**Engineer:** The target is a thioredoxin family protein from Brevibacillus: MPDEQEKNTLMVFTNDMCGTCKHVITELDHVKRHYTDLRIIVVSSPIYYEEGLQVPDGVHLIRSDELMNTYLIHSVPTAMLIDREGIILATQSVSSYENIMDMIGLSAEKVS

The starting design is a 69-residue minibinder: VISKESFRAIIRRQLAEWREAGSMTDPERRRRLRREIAESVRLIIELFRPQLGEDMFEFVREALREVGA

This is the structural model for those sequences.
Amino acid sequence: MPDEQEKNTLMVFTNDMCGTCKHVITELDHVKRHYTDLRIIVVSSPIYYEEGLQVPDGVHLIRSDELMNTYLIHSVPTAMLIDREGIILATQSVSSYENIMDMIGLSAEKVS
Amino acid sequence: VISKESFRAIIRRQLAEWREAGSMTDPERRRRLRREIAESVRLIIELFRPQLGEDMFEFVREALREVGA
Repeated sequence: MPDEQEKNTLMVFTNDMCGTCKHVITELDHVKRHYTDLRIIVVSSPIYYEEGLQVPDGVHLIRSDELMNTYLIHSVPTAMLIDREGIILATQSVSSYENIMDMIGLSAEKVS
Repeated sequence: VISKESFRAIIRRQLAEWREAGSMTDPERRRRLRREIAESVRLIIELFRPQLGEDMFEFVREALREVGA
């Protein structure tokens, strides 16, 4: 995996008690296949240190409640697109692959 | 933009969880959890690296050393 390649990052904020979050996580494989240069990170609120949470291959997992607090995330699932310099390009509540793809597509039009 | 205090709090919570994982008796579970925490530390640092000033480099180096990343 090219760690030094500058990429945009998609963060998807979740928690362990959220059924919609689990659905969205399974669909991140489709997002990854469409945007192969996008770094995708699931951020999960770590209430407990259980090893049950799974993410698709090539999707990364951060367990951090402090990161959610820092970005003032009050609902899950929420997707956030960040450029390689850490600037927030978009953030919105999502419930599906299509919501995520729409957010990314609109952000690309604004940046071009 | 993340404040230095918020960044430190995020990393310090990860380090506390890494240390606590050391008390797990199952060596496979301990190793897996510690690897997940170390990866989280590395990813958080990579995510915020463009925003970190030089005065944070020692903190980052020590955190990476502690988790073996």

What does the site look like?

**Analyst:** Every structure and outcome here is computed rather than measured. From binder helix 1, Ile10 rests on target Glu66 and Leu67, Arg13 pairs with target Asp65, and Gln14 hydrogen-bonds to the backbone of target Arg63. From helix 2, Leu43 and Ile44 cover target Ile62, while Phe48 meets target Leu67 and Tyr71.

**Engineer:** How would the first trial, R32K, L33G, R42E and E46R, change engagement?

**Analyst:** It weakens predicted engagement, so the starting design remains the current lead. Lys32 loses arginine's salt bridge to target Glu51, and Gly33 may loosen helix 2, though neither replacement is isolated.

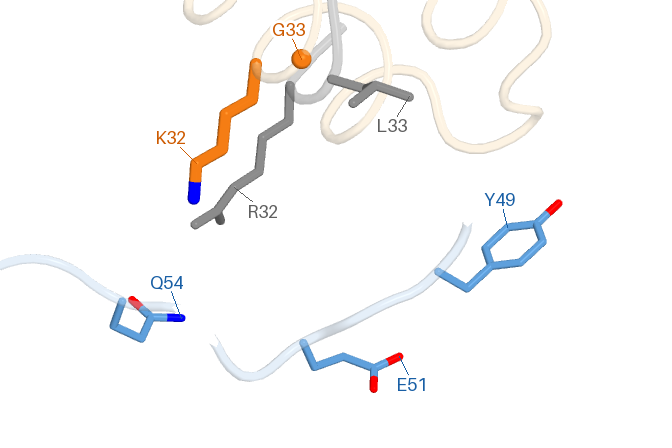
R32K and L33G near target Tyr49, Glu51 and Gln54, with old side chains gray, new ones orange and target residues blue. Only one of the repeated predictions is pictured each time, with dashes for its possible hydrogen bonds; a bond that most other predictions lack is treated as absent in the text.

**Engineer:** Would dropping the I10R, E17R, E39L and L47M variant mean missing a better binder?

**Analyst:** No, predicted binding falls sharply, and no reliable pose emerges. Arg10 puts a charge where isoleucine meets target Leu67, a plausible cause among the four replacements.

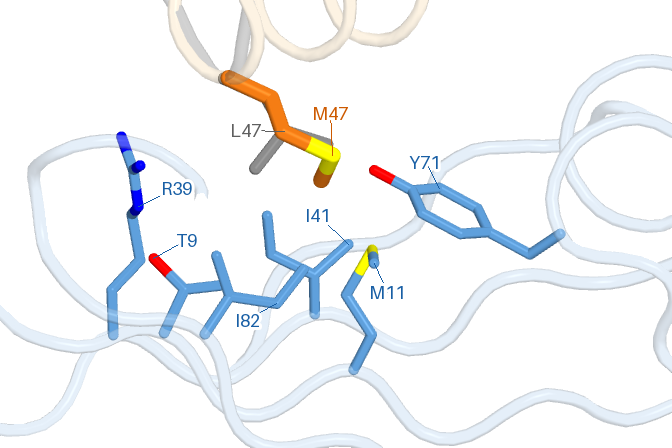
L47M, overlaid on the earlier pose, near target Thr9, Met11 and Arg39.

**Engineer:** Does S40Y bind less or more avidly than the current lead?

**Analyst:** Far less avidly, by prediction. Ser40, in helix 2, just grazes target Leu61, Ile62 and Arg63. The variant has no dependable pose, perhaps because a ring cannot fit against that strand.

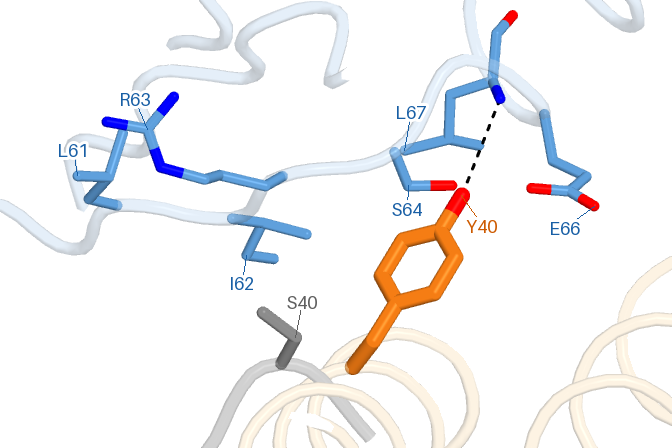
S40Y near target Leu61, Ile62 and Arg63.

**Engineer:** Claim: L33E and the current lead bind about equally. True or false?

**Analyst:** True, as modelled. Leu33 has no lasting target contact, whereas Glu33 forms a salt bridge with target Arg63. The cost of taking water away from both charges may cancel the benefit.

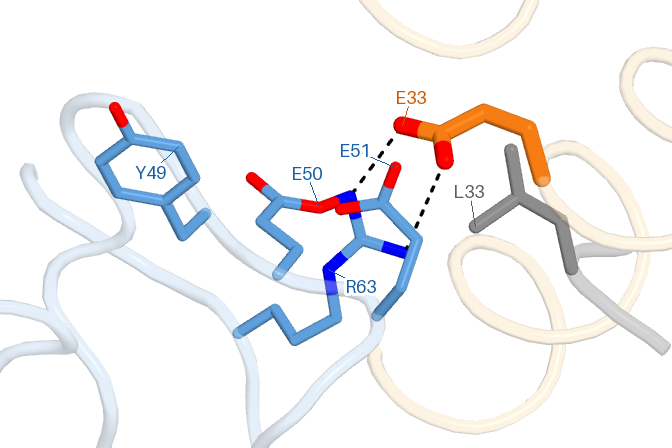
L33E near target Tyr49 and Arg63.

**Engineer:** How would R42V change engagement?

**Analyst:** It leaves computed engagement about the same. Neither arginine nor valine keeps contact with the target from this helix 2 position.

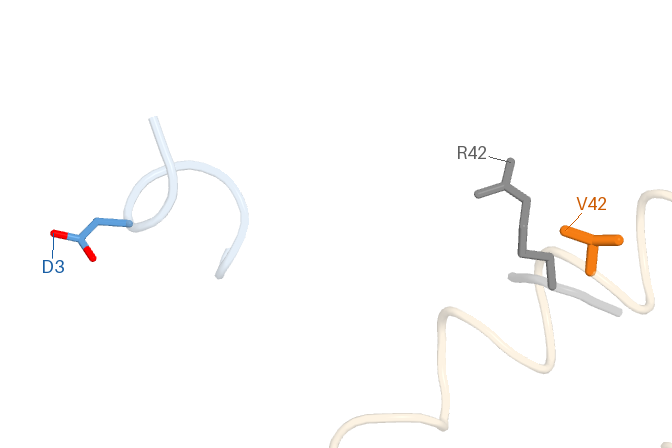
R42V with target Asp3.

**Engineer:** If I drop Q51M, do I miss a better binder?

**Analyst:** No, expected binding is similar. In helix 2, methionine settles against target Glu85 and Gly86, which glutamine only brushes, but covering that loop seems to add little.

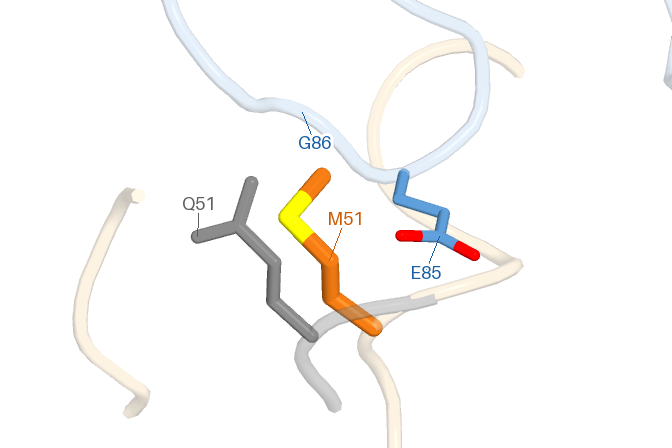
Q51M beside target Glu85 and Gly86.

**Engineer:** Is F48N a less or more avid binder?

**Analyst:** About equally avid, by prediction. Asparagine gives up the ring's packing on target Leu67 and Tyr71. New hydrogen bonds, from binder Glu39 to target His60 and binder Ser40 to the target Leu61 backbone, may compensate.

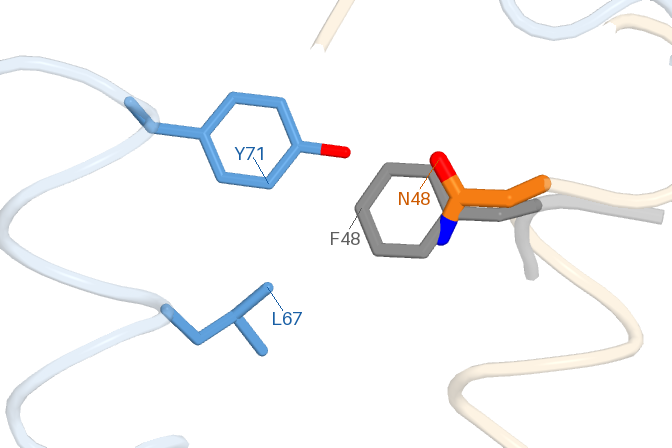
F48N beside target Leu67 and Tyr71.

**Engineer:** True or false: R42Y roughly matches the current lead?

**Analyst:** True, in the predictions. Tyrosine, like arginine and valine, finds no stable partner, suggesting that position 42 lies outside the interface.

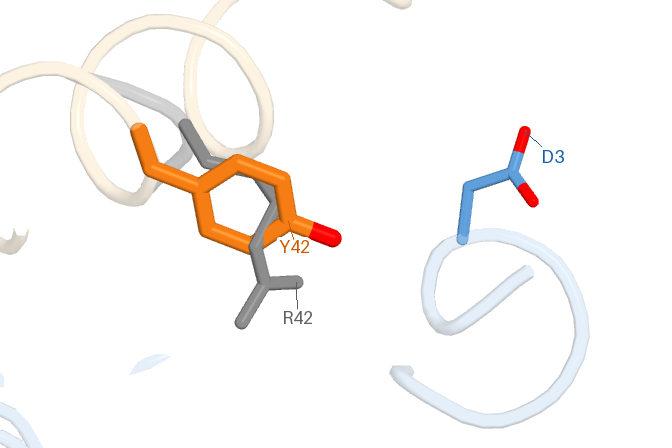
R42Y with target Asp3.

**Engineer:** What would R13E do to engagement?

**Analyst:** It greatly strengthens predicted engagement and becomes the current lead. Arg13 bridges to target Asp65 and leans on Glu66. Glu13 instead hydrogen-bonds to target Ser64 and the backbone of Asp65 and Glu66. These begin a helix, where exposed amide groups welcome a negative charge, so capping that helix probably outweighs repulsion from target Asp65. Binder Glu20 and Met24 also gain contact with target Tyr48.

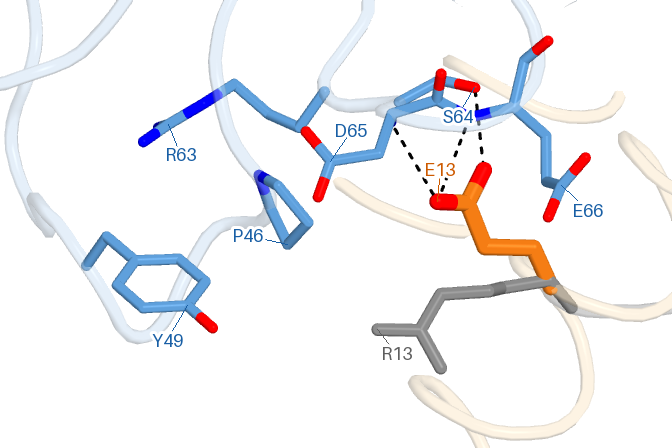
R13E beside target Ser64, Asp65 and Glu66.

**Engineer:** Would leaving out L43F cost me a better binder?

**Analyst:** No, modelled binding is about level. Phenylalanine keeps leucine's contacts with target Ile41, His60 and Ile62 and adds Arg39, but contacts with target Tyr48 and Glu51 disappear elsewhere, possibly offsetting that.

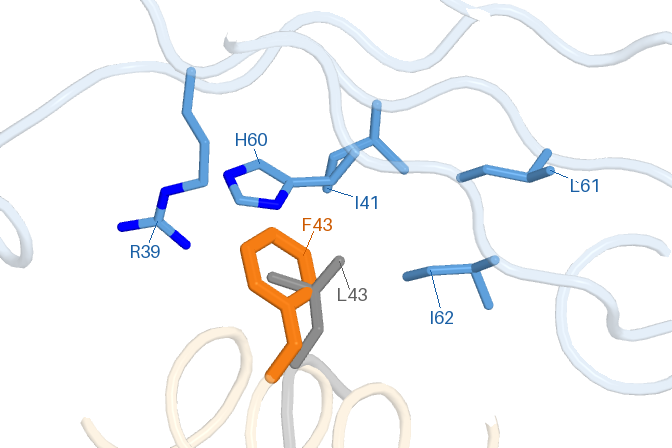
L43F against target Arg39, Ile41, His60 and Ile62.

**Engineer:** Does the trial with A21M, E36N, S40D and Q51D bind less or more avidly?

**Analyst:** Much less avidly, as computed. Position 21 loses its backbone hydrogen bond to target Tyr48, and position 51 leaves target Glu85 and Gly86. Asp40 presses a charge against hydrophobic target Ile62, while position 36 stays marginal. Their separate costs are unknown.

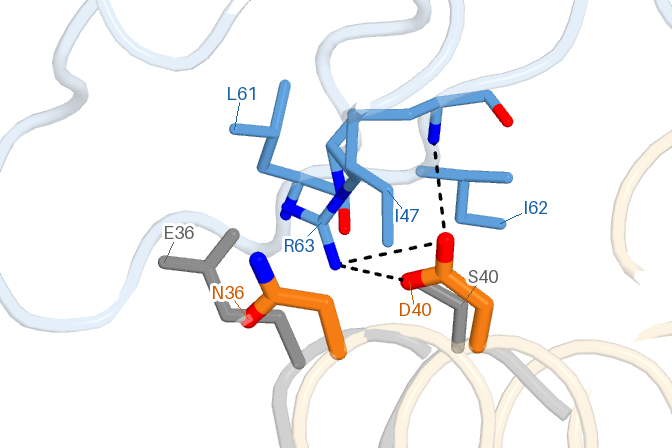
S40D and E36N near target Ile47, Ile62 and Arg63.

**Engineer:** Claim: I10L binds about as well as the current lead. True or false?

**Analyst:** False; it is predicted to bind worse. Both side chains lie on target Glu66 and Leu67, so those contacts don't explain it. Binder Ser6 loses target Thr70, hinting that the different branching shifts helix 1.

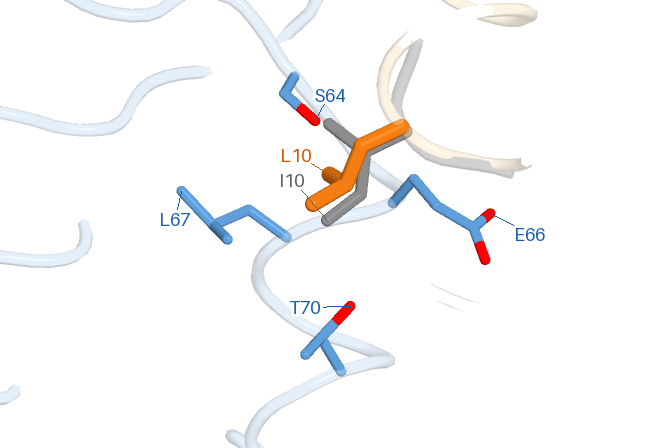
I10L near target Glu66, Leu67 and Thr70.

**Engineer:** How would E17M affect engagement?

**Analyst:** It strengthens modelled engagement and joins R13E in the current lead. In helix 1, Glu17 lies against target Tyr48, whereas Met17 rests on target Pro46. A flexible nonpolar chain likely suits the proline ring, and the gain comes despite lost salt bridges to target Glu51.

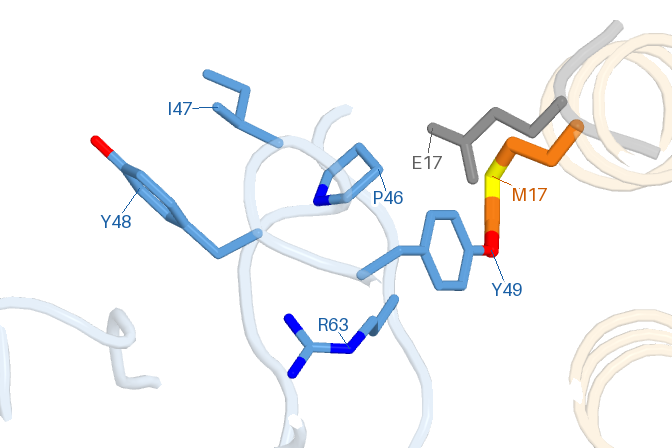
E17M near target Pro46 and Tyr48.

**Engineer:** Suppose I drop the V1S, K4P, S6R and E46D variant. Do I miss a better binder?

**Analyst:** Yes, predicted binding improves, and all four enter the current lead. In helix 2, Glu46 sits near the like charge of target Glu4, while the shorter Asp46 pairs with target Arg39. Arg6 keeps serine's contact with target Thr70, and Ser1 and Pro4 have no steady partners. The salt bridge may help, but this trial cannot assign credit.

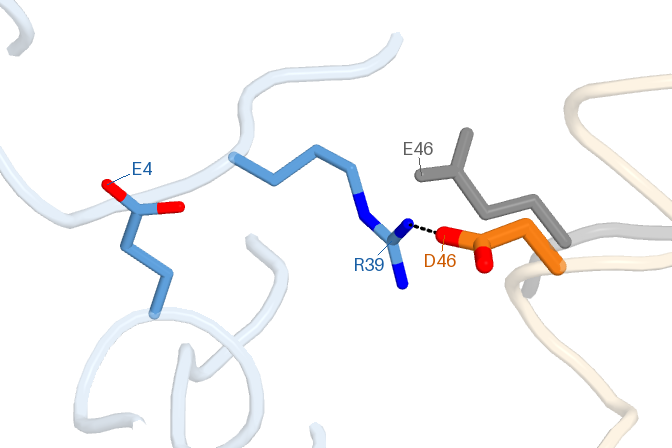
E46D with target Glu4 and Arg39.

**Engineer:** With E13D, S40A, D46E and L47M, is binding less or more avid?

**Analyst:** Less avid, by prediction. Asp13 keeps the charge but loses the capping hydrogen bonds, probably for lack of reach. Ala40 loses serine's hydrogen bond to the target Leu61 backbone, Glu46 leaves target Arg39, and Met47 lacks leucine's packing on target Thr9 and Met11. Any of these could contribute.

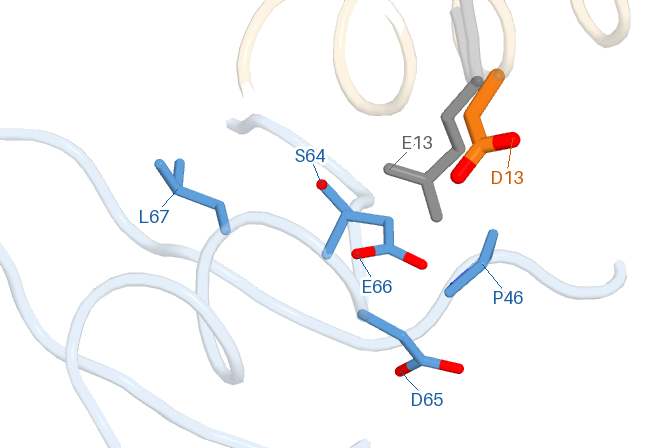
E13D near target Ser64, Asp65 and Glu66.

**Engineer:** True or false: I10S, E13N, R29K and L47H together leave binding about equal?

**Analyst:** False; computed binding is far worse. Ser10 scarcely reaches the surface isoleucine covers, and Asn13 no longer caps the target helix. His47 gains a hydrogen bond to target Tyr71, apparently too little compensation, while Lys29 has no lasting contact.

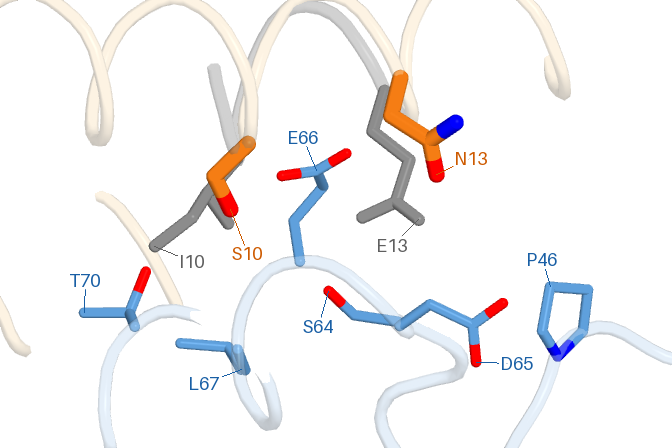
E13N and I10S near target Ser64, Glu66 and Leu67.

**Engineer:** How would L33A alter engagement?

**Analyst:** Predicted engagement hardly moves. Leu33 only skims target Tyr49 in the current lead, so trimming it probably removes little.

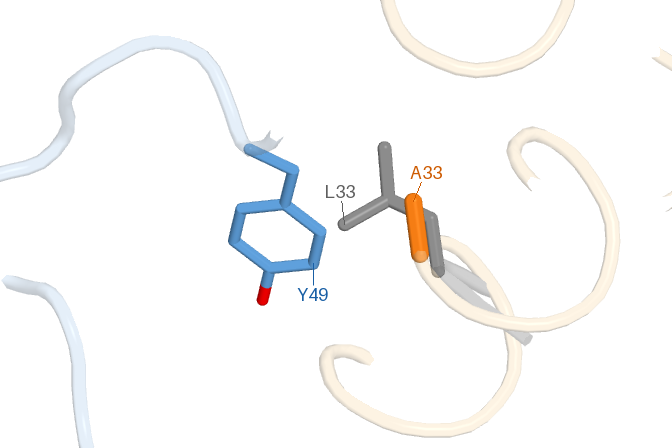
L33A near target Tyr49.

**Engineer:** Would skipping the I2A, A9I, E13F and L47A variant mean missing a better binder?

**Analyst:** No, expected binding drops steeply, with no trustworthy pose. Phenylalanine cannot make Glu13's hydrogen bonds, the alanines shorten side chains that meet target Thr70, Thr9 and Met11, and Ile9 may crowd target Glu66. These remain possible causes only.

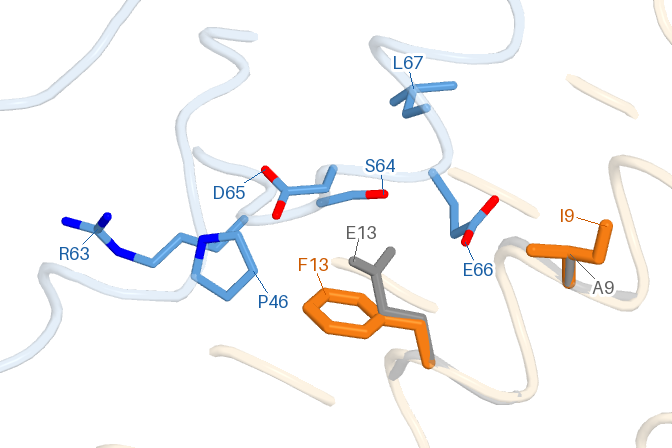
E13F and A9I, overlaid on the earlier pose, near target Ser64, Asp65 and Glu66.

**Engineer:** Does D46E alone bind less or more avidly?

**Analyst:** About equally, as modelled, so Asp46 stays. Both acids pair with target Arg39 here, which suggests that length at this position explains neither the earlier gain nor the later loss by itself.

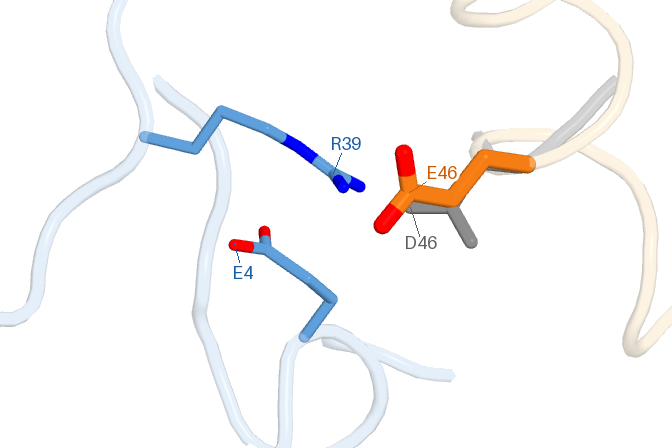
D46E with target Glu4 and Arg39.

**Engineer:** Which design is best overall?

**Analyst:** The one carrying V1S, K4P, S6R, R13E, E17M and E46D, predicted to bind far better than the start: SISPERFRAIIREQLAMWREAGSMTDPERRRRLRREIAESVRLIIDLFRPQLGEDMFEFVREALREVGA

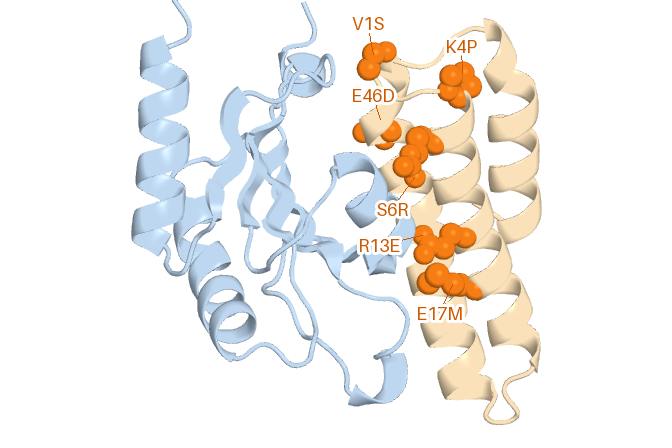
The final complex, with the target pale blue, the binder pale orange and side chains that differ from the start as orange spheres.

**Engineer:** What does this target want from a binder?

**Analyst:** The predictions chiefly favor glutamate at binder position 13, capping the target helix at Asp65 and Glu66, with Ile10 on target Leu67 and Met17 on target Pro46. Gln14 and a small Ser40 hydrogen-bond to the target strand's backbone. Hydrophobic side chains at 43, 44 and 47 cover the target's strands, and either acid at 46 can meet target Arg39. Positions 33 and 42 tolerate varied single replacements, and 48 accepts asparagine.

They disfavor tyrosine at 40 and even leucine at 10, and every combination that replaces Glu13 fares worse. An added salt bridge or packing contact does not by itself ensure better predicted binding.